# Tuning a Helical Minibinder Against a Cupin Domain

The starting design is a 63-residue minibinder with two helices and a short tail. It sits against the strands and loops of its target, an (S)-ureidoglycine aminohydrolase cupin domain-containing protein from Streptosporangiales.

Target sequence: MTMTHLEDAVTTQLPASTPKSTSLSDQREATLPVWSAGTVETGVWECEPGVFTTARNGSHEICQILAGSATLTGEDGQVVRLVPGSIVVLPDGWKGSWRVHESLRKTYVIVHVSRDDADNVRLAAKRLP

Starting binder: MSSMEEAQKKHEESMKEARKAERRYKRLMRYIAKHVKDEKKKAELMAEAHEEYAEEIGRILPY

Co-folded model of the target and the binder:
């Protein structure tokens, strides 16, 4: 097994940007996938200023902010400001919005929830008397 | 093949899936806009369609 190395996530050039699917303000985003194995993936991501929504569906996300700033607002009303150095964890099922104030760059770690296991627990719960 | 190449291929597949989801979503939005005349019901159906789309994107492009 060989290590995967990206020397500098802060300054690396990302691939060409694409429209952010859930943007409310025509933001563009860019993603540099770095590594993916099993239920885990990691990479570098960047997005333009504006507002987009997030609905976590089947995964947890761990973010570390490298540059820029944003304000996150959860459906539960919790509000958090992110700046370079911030870590935020968005657990599976989290919904909310990102208000990006300055072009936001982050590393991400996605931990996929096993769909088979989650589905089996839900099905078993529905079948309880 | 390198781990970075595998990650890139997975991302490309996710992008293809996301574009298909977007096309379905836009088609549904146009249908609602054209055929639903009650403004309150139209707004409800559009919000539901957007929510389903957002959840689908959250699964496909989770970063």
């Amino acid at each position: 097994m060989t290590m995967t190395h990206l020397e500098d996530a802060v300054t690396t050039q990302l691939p060409a940007s694409t429209p952010k699917s859930t943007s409310l303000s025509d933001q563009r985003e860019a993603t540099l996938p770095v590594w993916s194995a099993g239920t885990v993936e990691t990479g570098v991501w960047e997005c333009e200023p504006g507002v987009f929504t997030t609905a976590r569906n089947g995964s947890h996300e761990i973010c570390q902010i490298l540059a820029g700033s944003a304000t996150l607002t959860g459906e539960d009303g919790q509000v958090v400001r992110l700046v370079p150095g911030s870590i935020v964890v968005l657990p599976d099922g989290w919904k909310g919005s990102w208000r990006v104030h300055e072009s936001l760059r982050k590393t991400y770690v996605i931990v996929h929830v096993s769909r088979d296991d989650a589905d089996n627990v839900r099905l078993a719960a529905k079948r309880l008397p | 093949m390198s781990s970075m190449e595998e990650a890139q291929k997975k991302h490309e597949e996710s992008m293809k899936e996301a574009r298909k989801a977007e096309r379905r979503y836009k088609r549904l939005m146009r249908y609602i806009a054209k055929h639903v005349k009650d403004e309150k019901k139209k707004a409800e159906l559009m919000a539901e369609a957007h929510e389903e789309y957002a959840e689908e994107i959250g699964r496909i492009l989770p970063y």

Every structure and binding effect here is computed, not measured.

On the binder's first helix, M4, A7 and H11 lie along the target strand from T31 to W35, K10 forms a salt bridge with target E41, and M15 touches target T18. On the second helix, I57 rests against target S21 and T22, while E55 and R59 meet target N57. In the tail, P62 and Y63 settle against target I110 and its neighbors.

Each candidate is compared with the baseline, the best design up to that point. Substitutions always refer to the binder.

## Q8K, I57V and Y63T

For predicted binding, is the candidate with Q8K, I57V and Y63T an upgrade or a downgrade? A downgrade, so the baseline stands.

K8 leans more firmly on target P33, and V57 keeps the isoleucine's partners. At the tail, however, tyrosine spans target T31, Y108 and I110, whereas threonine retains only Y108 and adds a backbone-mediated hydrogen bond to target K106. Losing the broad ring is a plausible cause, though the substitutions are not separated.

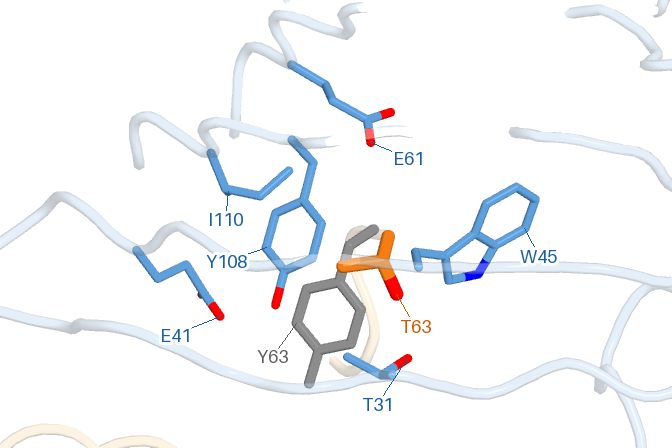
Y63T near target T31, Y108 and I110, with the old side chain in gray, the new one in orange and target residues in blue. Throughout, dashed lines are the polar contacts of just the one model drawn; the text counts only contacts that most of the models share.

## S14R

Is predicted binding gained or reduced with S14R? Gained, and this candidate becomes the baseline.

Serine at this first-helix position has no lasting partner. Arginine is long and positively charged, and it reaches target E41 to form a salt bridge. Binder K10 also picks up a hydrogen bond to target S36. Better pairing with this polar patch probably accounts for the gain.

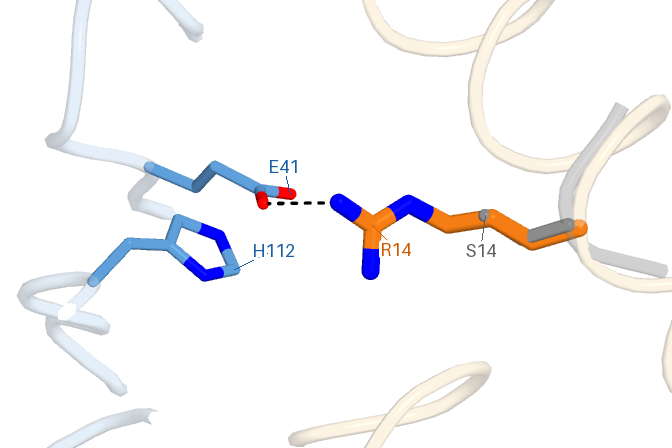
S14R beside target E41 and H112.

## A7F and I57Q

What's the computed binding verdict on A7F with I57Q? Unfavorable: weaker binding, and both are dropped.

Phenylalanine extends the alanine's contact with target P33 and W35 to V34 and S36, but binder K10 loses its bond to S36. Glutamine hydrogen-bonds to target S21, where isoleucine offered a nonpolar surface, and binder Y53 bonds to the S21 backbone. Added contacts are no guarantee: the ring may crowd a snug site, or position 57 may suit a nonpolar residue.

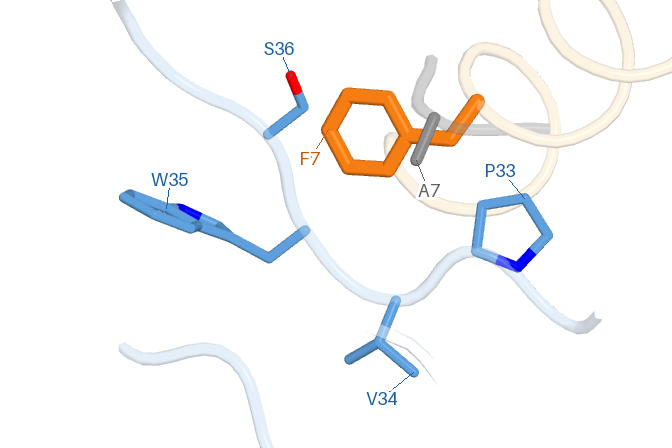
A7F against target P33, V34, W35 and S36.

## E51D

Does modelled binding get worse or better with E51D? Most likely neither, so E51 stays.

Glutamate on the second helix forms a salt bridge with target K95. Aspartate, one carbon shorter, holds no steady contact. That bridge seems dispensable, as solvent-exposed charge pairs often are.

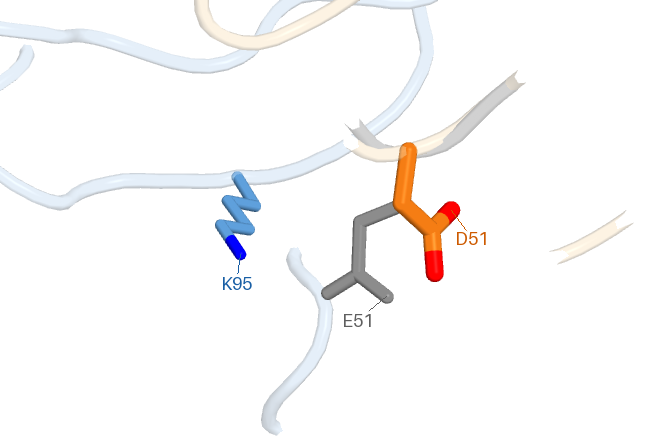
E51D near target K95.

## R59K

Is R59K a predicted upgrade or downgrade? Neither; it's a sideways move, and the baseline keeps arginine.

Both side chains lie against target N57 near the end of the binder's second helix. Either long, positive residue appears able to supply that contact.

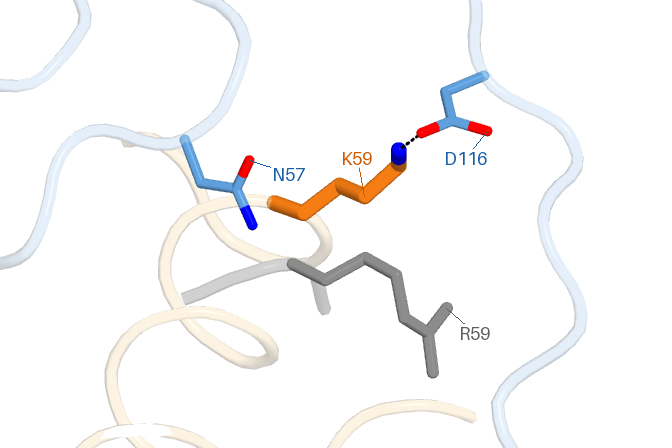
R59K with target N57 and D116.

## M4T and P62Y

Is computed binding gained or reduced with M4T and P62Y? Sharply reduced, and neither is kept.

In the baseline, M4 covers target L32 and V34, while P62 nestles against target I110 and makes a backbone-mediated hydrogen bond with target R56. The candidate cannot be placed reliably on the target, so its contacts are unknown. Threonine offers less nonpolar surface than methionine, and tyrosine replaces proline's compact, rigid turn with bulk. Either could undermine the fit.

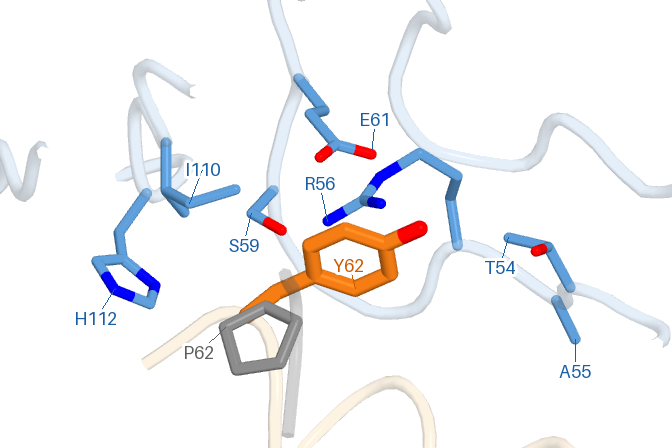
P62Y laid onto the earlier design's pose, near target R56, E61, I110 and H112.

## H50Y and E55L

What's the predicted binding verdict on H50Y with E55L? Favorable: stronger binding, and both enter the baseline.

H50 has no regular partner, whereas tyrosine hydrogen-bonds to target T53 and the backbone of target T22. Leucine gives up the glutamate's salt bridge with target K95, but keeps the backbone-mediated bond with target N57 and now presses against that residue too. Tyrosine's reach and leucine's packing may each help the second helix settle; the credit belongs to the pair.

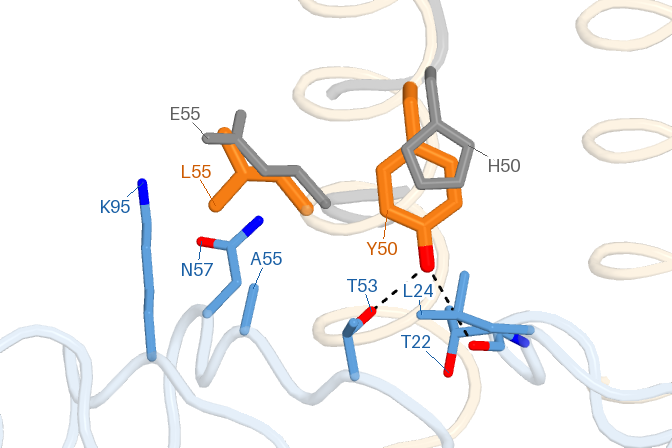
H50Y and E55L among target T22, T53, N57 and K95.

## Y53H

Does Y53H make modelled binding worse or better? Probably neither, and the baseline is unchanged.

Tyrosine lies against target S21 and bonds to its backbone; the smaller histidine still hydrogen-bonds to S21. Binder E22 gains a bond to the same serine and binder Y50 meets target L24, while binder K10 lets go of target S36. These exchanges seem to balance.

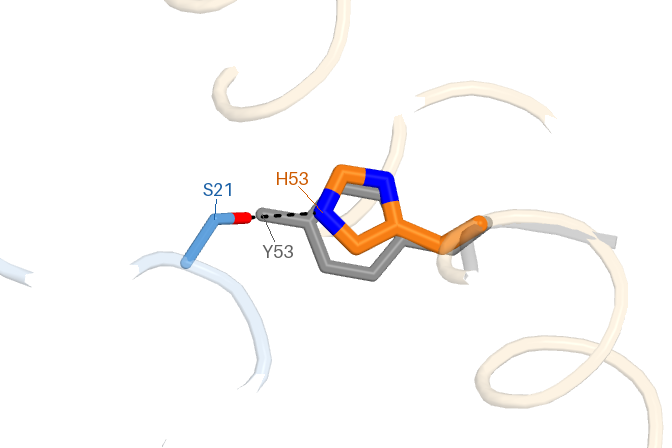
Y53H beside target S21.

## S2N and E17K

For predicted binding, are S2N and E17K together an upgrade or a downgrade? Neither, so they are set aside.

Position 2 at the chain's start and position 17 on the first helix lack stable target contacts before and after. A new hydrogen bond from binder R59 to target N57 makes no evident difference.

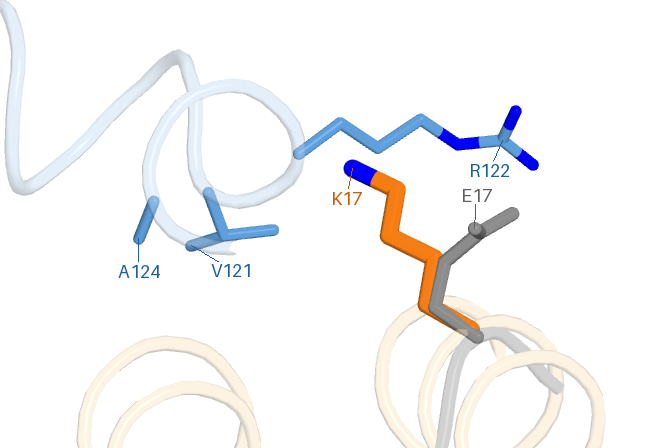
E17K near target V121, R122 and A124.

## A54V

Is computed binding gained or reduced with A54V? Neither; it's about the same, and alanine remains.

Alanine on the second helix only grazes target T22 and A55. Valine fills more of the space, meeting both and target T54, while binder Y50 touches target L24. The site accommodates a small branched residue, but that alone brings no clear benefit.

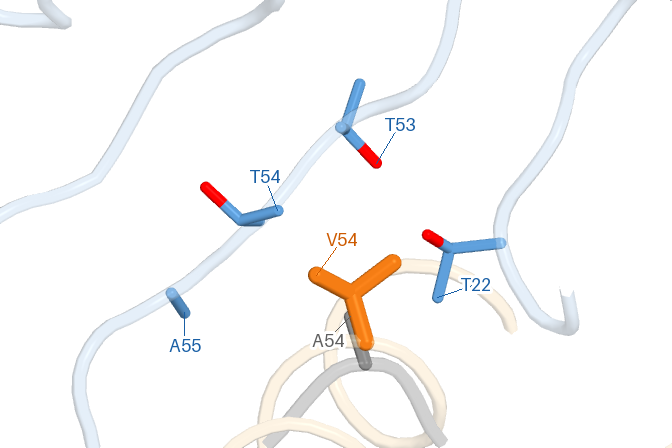
A54V among target T22, T53, T54 and A55.

## R14Q and A54Q

What's the modelled verdict on R14Q with A54Q? Strongly unfavorable: much weaker binding, so both are discarded.

Neutral Q14 scarcely reaches target E41, although binder K10 takes over the salt bridge. Q54 contacts target T22 and hydrogen-bonds to target T53, but it puts a long polar side chain where small nonpolar ones fit. Strain there may outweigh the new bond, though this pair cannot apportion the blame.

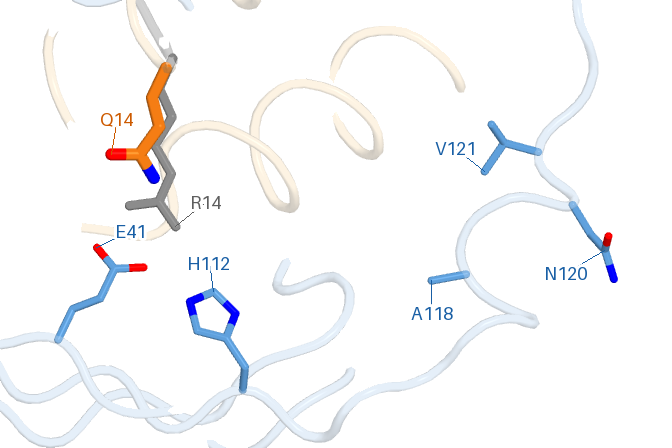
R14Q with target E41, H112 and N120.

## E17K

Does predicted binding get worse or better with E17K alone? Most likely neither, and E17 stays.

Neither glutamate nor lysine engages the target consistently, which probably explains why even a charge reversal goes unnoticed.

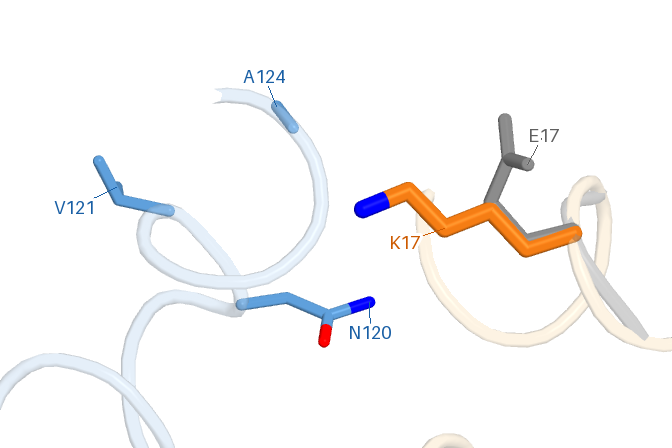
E17K near target N120, V121 and A124.

## L55M

Is L55M a computed upgrade or downgrade? Neither; it's a sideways step, and leucine is retained.

Methionine preserves leucine's packing and backbone-mediated bond with target N57 and also reaches target A55. Farther away, binder M4 contacts target L32. The two similarly sized nonpolar side chains look interchangeable here.

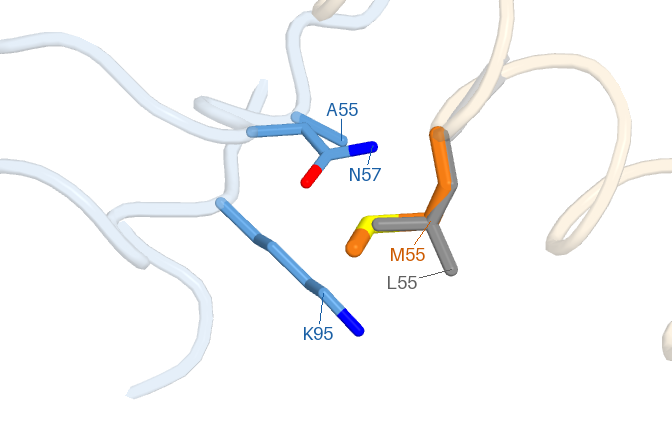
L55M beside target A55, N57 and K95.

## E17L and L61I

Is modelled binding gained or reduced with E17L and L61I? It's essentially unchanged, as is the baseline.

L17 just brushes target A124, and tail position 61 skims target S21 with either side chain. Binder K10 and R59 gain salt bridges with target E41 and D117, respectively, while binder M15 leaves target T18. These shifts bring no clear net benefit.

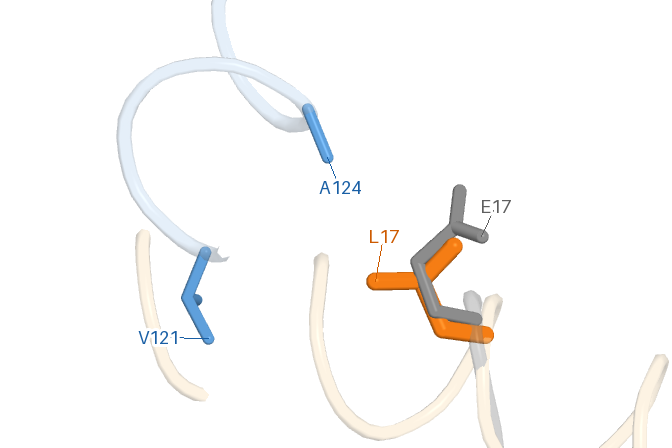
E17L near target V121 and A124.

## Q8M, E17K and M46K

What's the predicted binding verdict on Q8M, E17K and M46K? Indifferent: no real change, so none is carried forward.

Methionine keeps the glutamine's contact with target P33 and adds target P15. Positions 17 and 46 remain without partners. Binder M4 meets target L32 and binder R59 bonds to target N57, but these additions seem to contribute little.

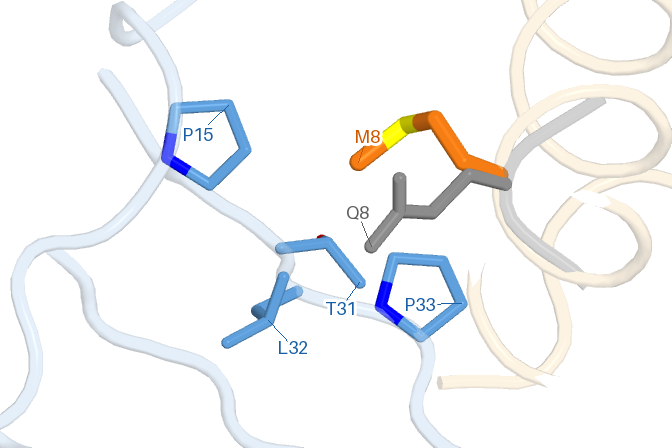
Q8M with target P15, T31, L32 and P33.

## L55R and I57L

Does computed binding get worse or better with L55R and I57L? Much worse, most likely, and the baseline holds.

Arginine maintains the contacts with target N57 but brings positive charge close to target K95. Meanwhile, leucine at 57 loosens isoleucine's hold on target S21 and T22, perhaps because it branches farther from the backbone. Repulsion and poorer fit are both plausible causes.

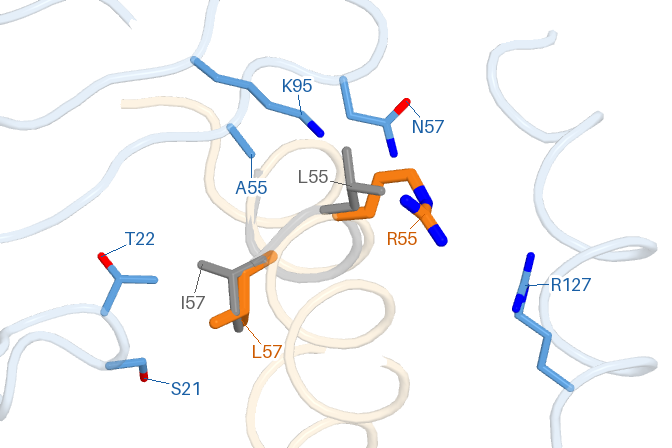
L55R and I57L with target S21, T22, N57 and K95.

## A43E, Y53H and A54V

For predicted binding, is the combination of A43E, Y53H and A54V an upgrade or a downgrade? An upgrade, and all three join the baseline.

H53 both bonds to and lies against target S21, and V54 fills in against target T22, T54 and A55. Position 43 on the second helix stays out of contact. Binder E22 and Y50 add packing on target S21 and T22, respectively, and binder R14 bonds to target H112. Binder K10 releases target S36, and binder I57 releases target S21.

Y53H and A54V each change little alone, so these neighbors may fit better together. An indirect effect of A43E is also possible.

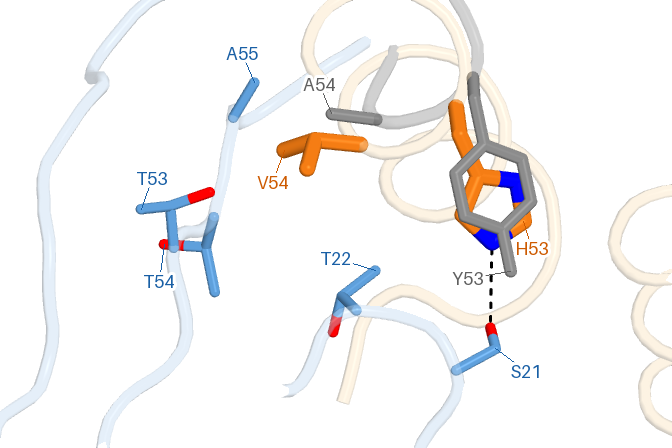
Y53H and A54V against target S21, T22, T54 and A55.

## R14S

Is predicted binding gained or reduced with R14S? Neither; it's about level, and R14 stays.

Serine surrenders the salt bridge with target E41 and the hydrogen bond to target H112. It bonds to target N120 instead, and binder K10 pairs with E41. Arginine's earlier advantage thus appears to depend on context, perhaps mattering less once the second helix is better seated. This also casts suspicion on A54Q in the R14Q and A54Q pair, without proving it responsible.

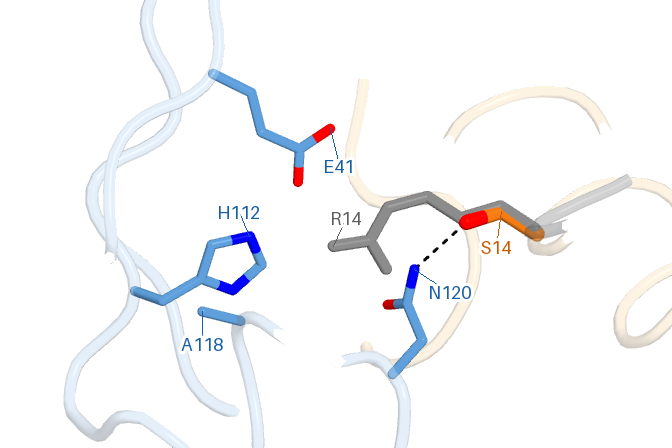
R14S with target E41, H112, A118 and N120.

## What the target asks of a binder

The best design overall carries S14R, A43E, H50Y, Y53H, A54V and E55L. It is predicted to bind far better than the start, with a confidently modelled interface.

Final binder: MSSMEEAQKKHEERMKEARKAERRYKRLMRYIAKHVKDEKKKEELMAEAYEEHVLEIGRILPY

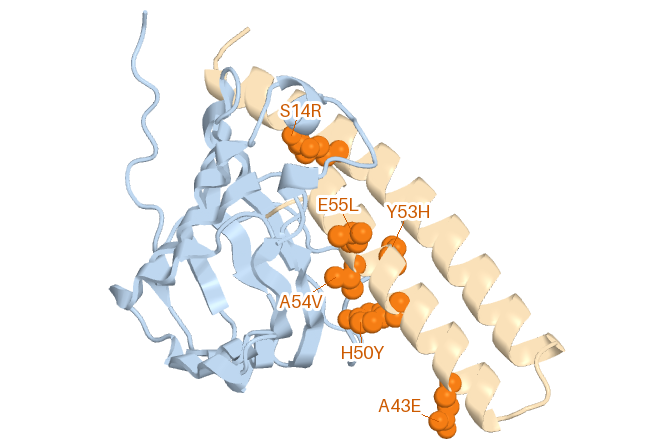
The final complex, with the target in pale blue, the binder in pale orange and side chains that differ from the start as orange spheres.

On the binder's first helix, the predictions favor keeping M4, a small A7 and H11 along target T31 to W35. They also favor a positive side chain facing target E41, from R14 or, in some settings, K10.

On the second helix, they favor Y50 bridging target T22 and T53, H53 and a compact V54 together beside target S21 and T22, leucine or methionine at 55 against target N57, and isoleucine at 57. In the tail, they favor retaining P62 and the aromatic Y63 over target I110.

Binder positions 2, 8, 17, 46, 51, 59 and 61 appear tolerant of the changes tried. The cautions all come from combined substitutions, so each is provisional: avoid bulk at 7 or 62, threonine at 4 or 63, a long polar residue at 54, replacing I57, and positive charge at 55 beside target K95.